Fitting a nanobody to a bacterial zinc ribbon protein

A patch of methionines and aromatic rings, bordered by glutamates and exposed loop backbone, sets a binder two chemical tasks. It has to cover greasy surface while leaving the polar groups around it with partners or with water. That is the site here, on a putative zinc ribbon domain-containing protein from bacteria, and the binder is a 115-residue nanobody. All the structures and outcomes below are computed, and none comes from an experiment.

The target sequence, which may be one domain of the protein: MEEMTYCQSCGMPLTSGTHGTEHDGSQNKEYCLYCYKHGAFVDDHTMEEMIAISLTHMKEAGILEEQGKTEEEALAFMNDFFPELKRWKKSS

The starting nanobody: QVQLQESGGGLVQPGGSLRLSCAASGSTFRPFAMGWYRQPPGKQREWVATILDTGITNYADSVKGRFAISRDNAKNTVYLQMNDLKPEDTAVYYCNAVYFLTVSWGQGTQVTVSS

The two are predicted to dock like this:
């Protein structure tokens, strides 16, 4: 079974077409093109802002309804998930 | 549940054009990104183009300048305009939608470029 990898900033699955880019145009292997271009993050969002954006997307995309989750349950998951992503992770 | 349906494929002569569509059905649909991929005969699936929910687009080098990805939010549809088609563009074309920890794929549409 192939492992899905995902953006270490926002949780977007990393496929051949969703990788962010380094300054020279090569693929970044950890961040998606939504978050990372030309060797730098394209936004200055806080982790909390990224969580809010992701939750709004899940609601609008019908993902919460399909998964049978409430908004509160999804928020709780994201509050546990996002701090472990490389962009947001505090030193352990 | 989101379902993606590609259409618009067919047989076309070199130098010709085709417009592929990828319609979303089911629930309301607004992914972080949608993309087009293709699988040439006997080869691995390869990336073609991506459009973000912000409208930003990106293309594989092999199609840059010839292909254009766009979206119509009112119709929940993504398009791939393919111009100056070459035999090398022959493939099954797939669209996908990318969400938080989720990828959804369409079933594909055949594009054949042959004289």
């Amino acid at each position: 079974m192939e492992e899905m990898t995902y953006c270490q900033s926002c949780g977007m699955p990393l496929t051949s077409g969703t990788h962010g880019t380094e300054h020279d145009g090569s693929q970044n292997k950890e961040y998606c093109l939504y978050c990372y271009k030309h060797g730098a993050f394209v936004d200055d969002h806080t982790m909390e802002e990224m969580i809010a954006i992701s939750l709004t997307h899940m609601k609008e995309a019908g993902i919460l309804e399909e998964q049978g989750k409430t908004e509160e349950e999804a928020l709780a998951f994201m509050n546990d998930f996002f701090p472990e992503l490389k962009r947001w992770k505090k030193s352990s | 549940q989101v379902q993606l349906q590609e259409s618009g494929g067919g047989l076309v002569q070199p130098g010709g054009s085709l417009r592929l569509s990828c319609a979303a059905s089911g629930s309301t649909f607004r992914p972080f990104a949608m993309g087009w991929y293709r699988q040439p005969p006997g080869k691995q699936r390869e990336w073609v183009a991506t459009i973000l929910d912000t409208g930003i687009t990106n293309y594989a080098d092999s199609v840059k300048g010839r292909f254009a990805i766009s979206r119509d939010n009112a119709k929940n549809t993504v398009y791939l305009q393919m111009n100056d088609l070459k035999p090398e563009d022959t493939a099954v074309y797939y669209c996908n939608a990318v969400y938080f920890l989720t990828v959804s794929w369409g079933q594909g549409t055949q594009v054949t470029v042959s004289s």

Numbering runs sequentially along each chain, without an antibody scheme. Of the nanobody's three binding loops, CDR1 starts out against the target helix bearing H57, CDR2 lies by the target's L33 and Y34, and CDR3 reaches among its methionines and phenylalanines. Each mutant is made from, and compared with, the best design so far, which we call the reference.

The first mutant combines Y99F, F100G and L101W in CDR3, and is predicted to diminish binding sharply. In the reference, Y99 lies against the target's H57, A61 and I63, F100 nestles among M58, F77, M78, F81 and F82, and L101 touches Y6, F77 and F81. The mutant has no reliable placement on the target. Deleting one ring and adding bulk next door could each upset the fit, so no single swap can be blamed.

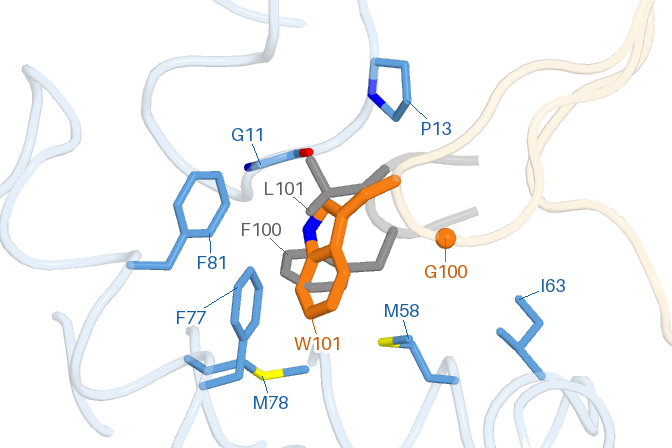
L101W and F100G near the target's M58, F77, M78 and F81, with old side chains gray, new ones orange and target residues blue. In every panel, a dashed line is a polar contact in that particular model; the discussion ignores those that don't recur across predictions.

L52R, in CDR2, is also predicted to diminish binding greatly. The leucine rests on the target's L33 and Y34, and with arginine the complex no longer settles into a dependable arrangement. A long, charged side chain is probably a poor cover for these largely nonpolar neighbors.

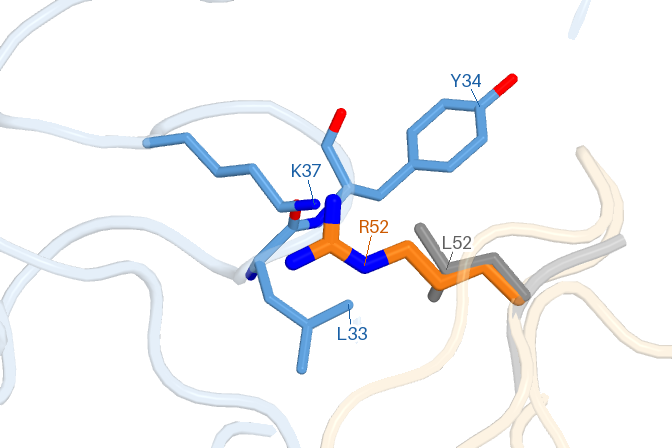
L52R, laid onto the earlier design's pose, with the target's L33, Y34 and K37.

Two positions along, T54S is predicted to diminish binding. The threonine only grazes the target's Y34, yet the serine version cannot be placed with confidence. So faint a contact does not explain the result.

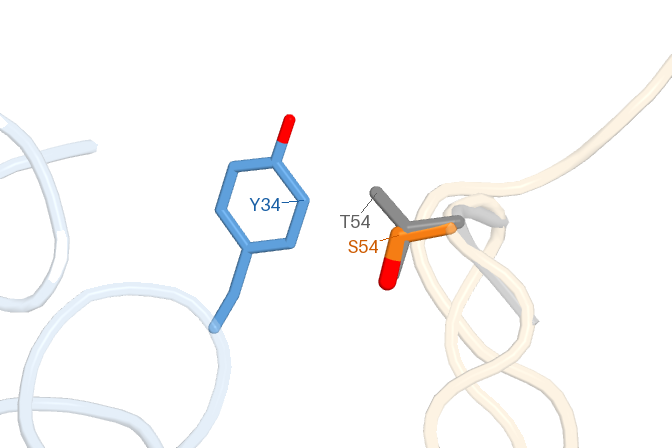
T54S, overlaid on the earlier design's pose, beside the target's Y34.

The same swap at the base of CDR2, T50S, brings a steep drop in predicted binding. T50 hydrogen-bonds to the backbone of the target's G17, and the mutant's position is uncertain. Serine keeps the hydroxyl, so that group alone is evidently not enough. Threonine's methyl may help with packing or with holding the side chain steady.

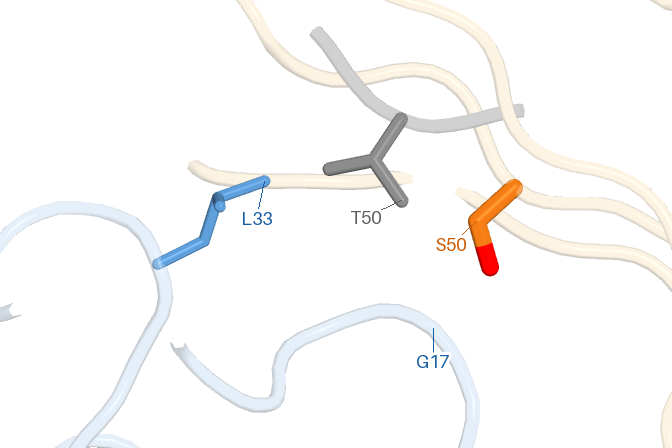
T50S with the target's G17 and L33.

Y99L, in CDR3, is predicted to boost binding. Of the tyrosine's three target partners, H57, A61 and I63, leucine keeps only H57. Meanwhile CDR1 rearranges: the binder's P31 gains contact with the target's H57, E60 and A61, while R30 loses a backbone hydrogen bond to H57 and F32 leaves M12. The binder's Q1 also parts from the target's E66. A smaller nonpolar side chain may leave CDR1 room to sit better against the helix. This mutant becomes the reference.

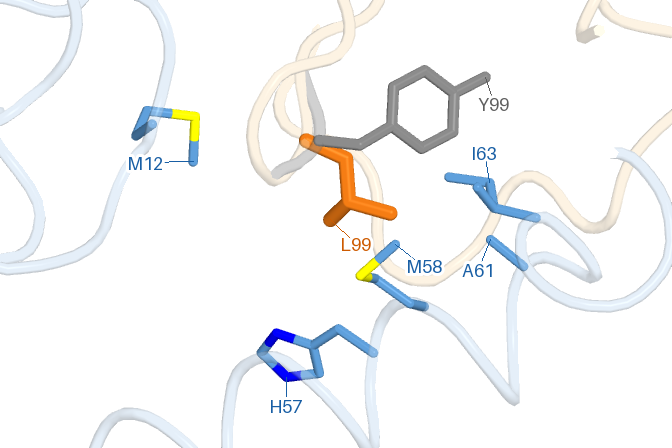
Y99L among the target's M12, H57, M58, A61 and I63.

With L101F, modelled binding diminishes sharply. L101 fits against the target's Y6, F77 and F81, and its backbone hydrogen-bonds to that of G11. Phenylalanine might seem a natural partner for three rings, but no convincing complex emerges. The space probably suits a compact, branched side chain better than a broad, flat one.

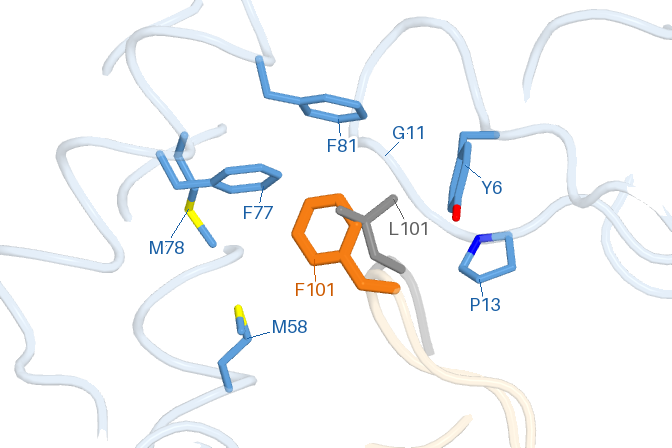
L101F with the target's Y6, G11, F77 and F81.

S27Y and A33I in CDR1, together with T50Y in CDR2, are predicted to diminish binding. Y27 trades a hydrogen bond to the target's A61 backbone for contact with E66. I33 adds the target's M12 to the alanine's contact with Y34, and Y50 gives up the bond to G17 to lean on the target's L33. The binder's T28 picks up A61, while D53 loses its packing on Y34. The added surface may not repay the lost hydrogen bonds, though the three swaps cannot be judged separately.

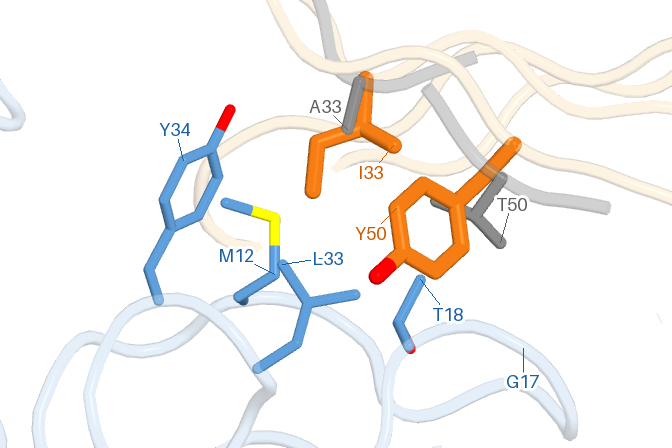
A33I and T50Y near the target's M12, G17, L33 and Y34.

Combining D53K and I56L in CDR2 with F100I in CDR3 is expected to diminish binding heavily. In the reference, D53 hydrogen-bonds to the target's Y34, I56 just brushes its K37, and F100 is surrounded by nonpolar side chains. The mutant has no trustworthy pose. The charge reversal and the missing ring are both plausible causes.

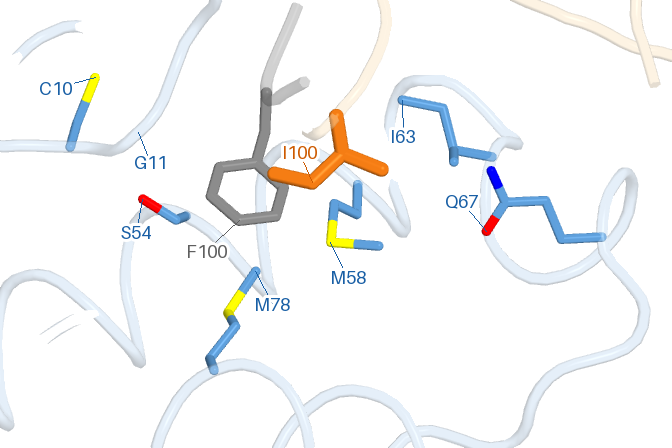
F100I with the target's C10, G11, M58, I63 and M78.

F100M on its own is predicted to diminish binding. Methionine still reaches the target's G11, M78, F81 and F82, but lets go of C10, S54, M58 and F77. A new contact between the binder's V98 and the target's T18 does not make up for it. The flexible chain seems to fill only part of the pocket that the ring occupies.

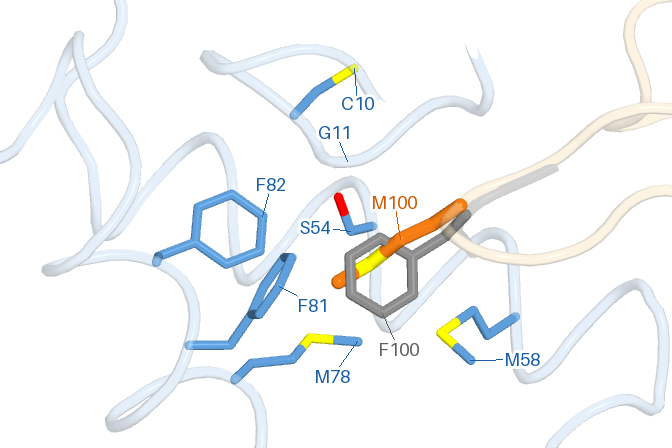
F100M with the target's G11, M58, M78, F81 and F82.

T28K and F29I in CDR1, made along with T102L in CDR3, are predicted to boost binding. T28 hydrogen-bonds to the target's E60 backbone, whereas K28 uses its own backbone to bond with that of A61. Position 29 has no lasting target contact before or after. L102 packs against the target's I63, which threonine hardly reaches, and F100 loses its touch on the target's S54. The added nonpolar contact is an appealing explanation, but credit belongs to the set, and all three swaps pass into the new reference.

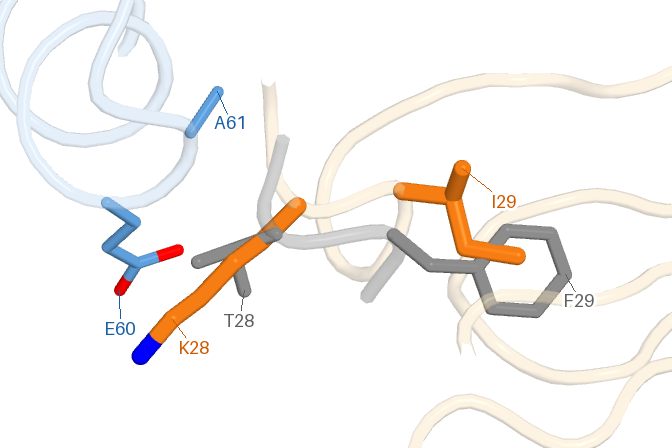
T28K and F29I near the target's E60 and A61.

L102I leaves predicted binding essentially unchanged. Isoleucine meets the target's I63 just as leucine does, and a salt bridge appears between the binder's R30 and the target's E60 with no net benefit. This spot seems to accept either branching pattern. The reference keeps leucine.

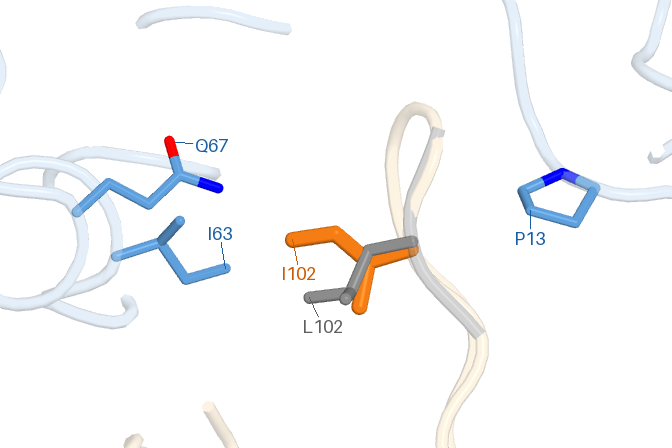
L102I with the target's P13, I63 and Q67.

Back in CDR2, L52N is predicted to diminish binding severely. In place of leucine's packing on the target's L33 and Y34, there is no well-defined complex. Asparagine is close to leucine in size and has no charge, so with the arginine result this suggests a need for nonpolar character.

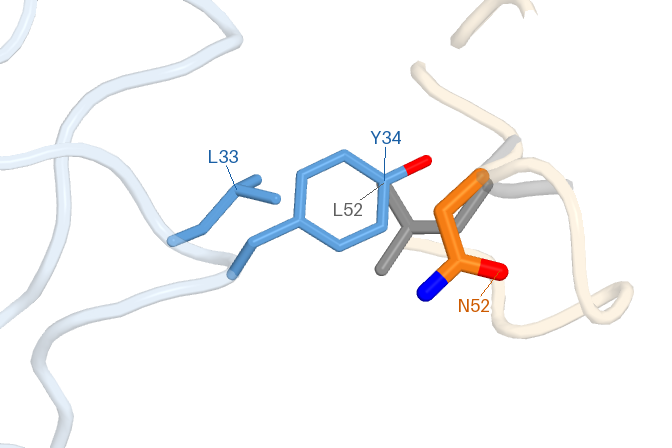
L52N, laid onto the earlier design's pose, beside the target's L33 and Y34.

A mutant carrying P31L in CDR1 and F100S and L101Y in CDR3 shows a large fall in predicted binding. It removes the proline that lies on the target's H57 and A61 and alters both side chains that meet F77 and F81. Its placement is unresolved. A small, polar serine would leave much of the pocket empty, but the other swaps may matter too.

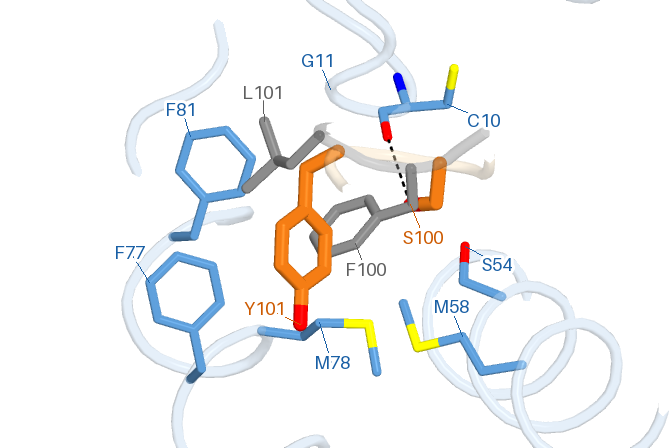
L101Y and F100S with the target's G11, M58, F77, M78 and F81.

The single swap F100L is predicted to diminish binding greatly. The ring's contacts with the target's G11, M58, F77, M78, F81 and F82 give way to an uncertain pose. Being hydrophobic is apparently not sufficient here. Leucine may fare worse than methionine because it cannot reach as far.

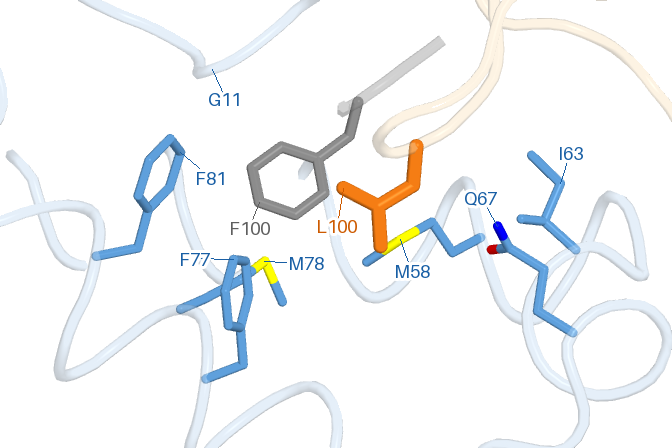
F100L with the target's G11, M58, F77, M78 and F81.

Taken alone, L101Y likewise diminishes computed binding by a wide margin. Leucine's fit against the target's Y6, G11, F77 and F81 is replaced by no dependable arrangement. Phenylalanine does the same without a hydroxyl, which points to the ring's bulk or shape as the likely trouble.

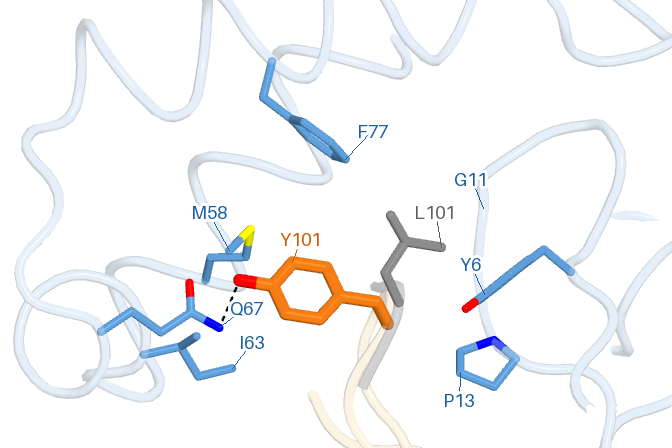
L101Y with the target's Y6, G11, P13 and F77.

L99R is predicted to diminish binding. Arginine leaves the target's H57 for Y34, and the neighboring F100 loses the target's M78. The binder's K28, R30 and V98 gain contacts with the target's A61, E60 and T18, respectively, without rescuing it. Like the tyrosine result, this suggests that a larger, more polar side chain at 99 fits less well than leucine.

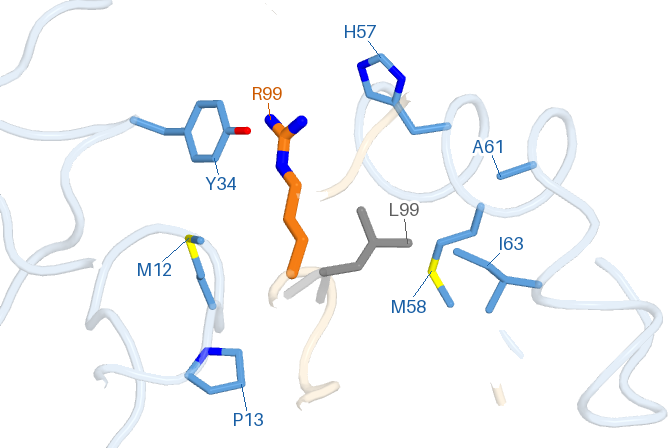
L99R with the target's M12, Y34, H57 and A61.

Together, K28R and P31F in CDR1 and L102T in CDR3 are predicted to diminish binding sharply. R28 keeps the backbone bond to the target's A61. F31 stays on H57 but exchanges A61 for E60, and T102 loses I63 and only skims P13. Losing proline's rigidity or the packing at 102 could each contribute, and this mutant cannot tell them apart.

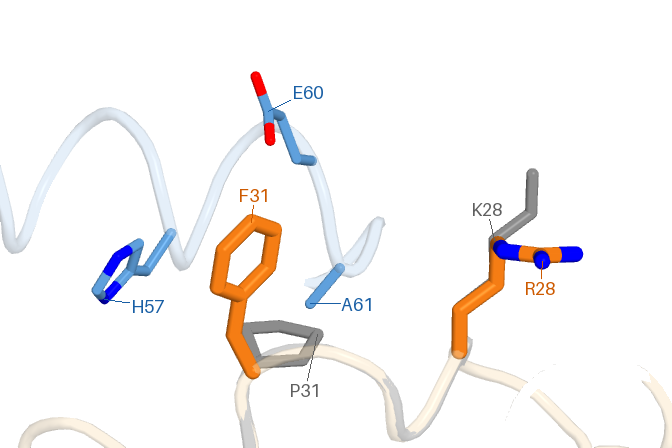
P31F and K28R near the target's H57, E60 and A61.

For V98D, in CDR3, the prediction is greatly diminished binding. Valine covers the target's M12 and P13, while aspartate retains only P13, although the binder's D53 gains a hydrogen bond to the target's H57. A carboxylate probably pays heavily for shedding water against this nonpolar surface.

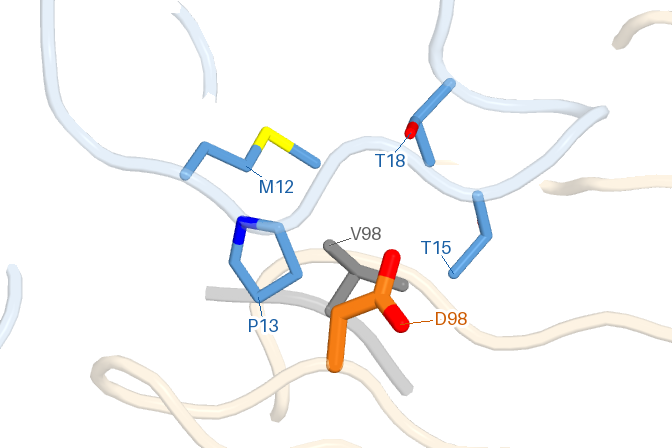
V98D with the target's M12, P13, T15 and T18.

D53E, in CDR2, is predicted to boost binding. Aspartate packs on the target's Y34 and hydrogen-bonds to it through both side chain and backbone. Glutamate keeps the backbone bond and turns its side chain to the target's H57, while the binder's I56 gains contact with the target's L33. The extra methylene plausibly lets one residue link the target's loop and helix. This swap is carried forward.

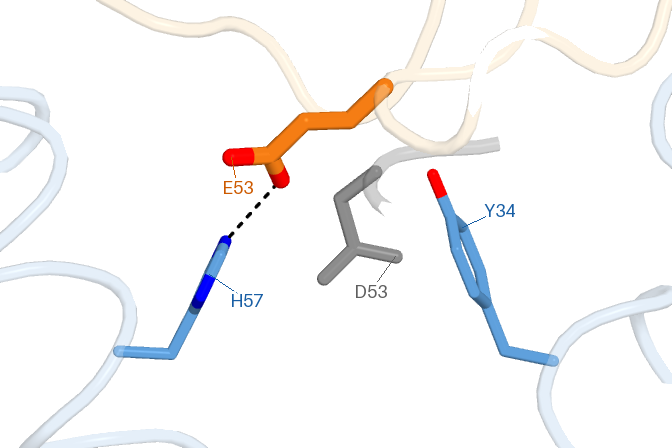
D53E with the target's Y34 and H57.

That mutant is the best design overall. It carries T28K, F29I, D53E, Y99L and T102L, and its predicted binding is far better than that of the start.

The final nanobody: QVQLQESGGGLVQPGGSLRLSCAASGSKIRPFAMGWYRQPPGKQREWVATILETGITNYADSVKGRFAISRDNAKNTVYLQMNDLKPEDTAVYYCNAVLFLLVSWGQGTQVTVSS

Its modelled interface is confident, though some details differ from the earlier poses. The binder's I29 now lies against the target's G62, I63 and E66, and L99 against I63. F100 sits by the target's M58, A74 and M78, and T50 bonds to the backbone of S16. Individual contacts are therefore best read as approximate.

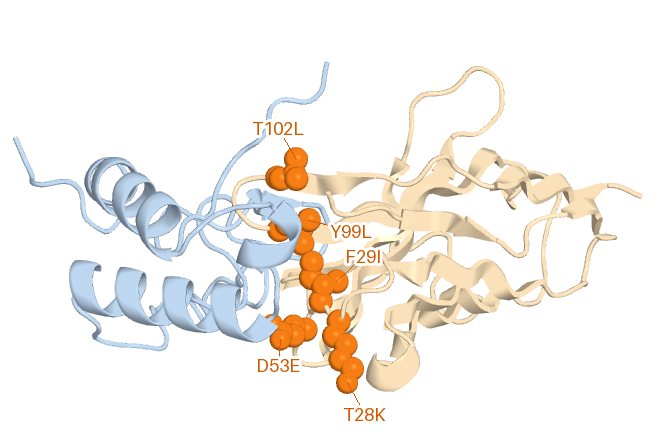
The whole final complex, with the target pale blue, the binder pale orange and side chains that differ from the start as orange spheres.

For this target, the predictions favor a closely fitted nonpolar CDR3: valine at 98 over the target's M12 and P13, leucine at 99, phenylalanine at 100 among the target's methionines, and leucine at 101 against its Y6, F77 and F81. Leucine and isoleucine serve equally at 102. In CDR2 they favor threonine at 50 and 54, leucine at 52 on the target's L33 and Y34, and a glutamate at 53 that reaches its H57. CDR1 lines the edge of the target's helices, though none of its swaps is tested alone. They argue against charge at 98 or 99, polar side chains at 52, rings at 101, and even conservative-looking replacements for the ring at 100 or the threonines of CDR2.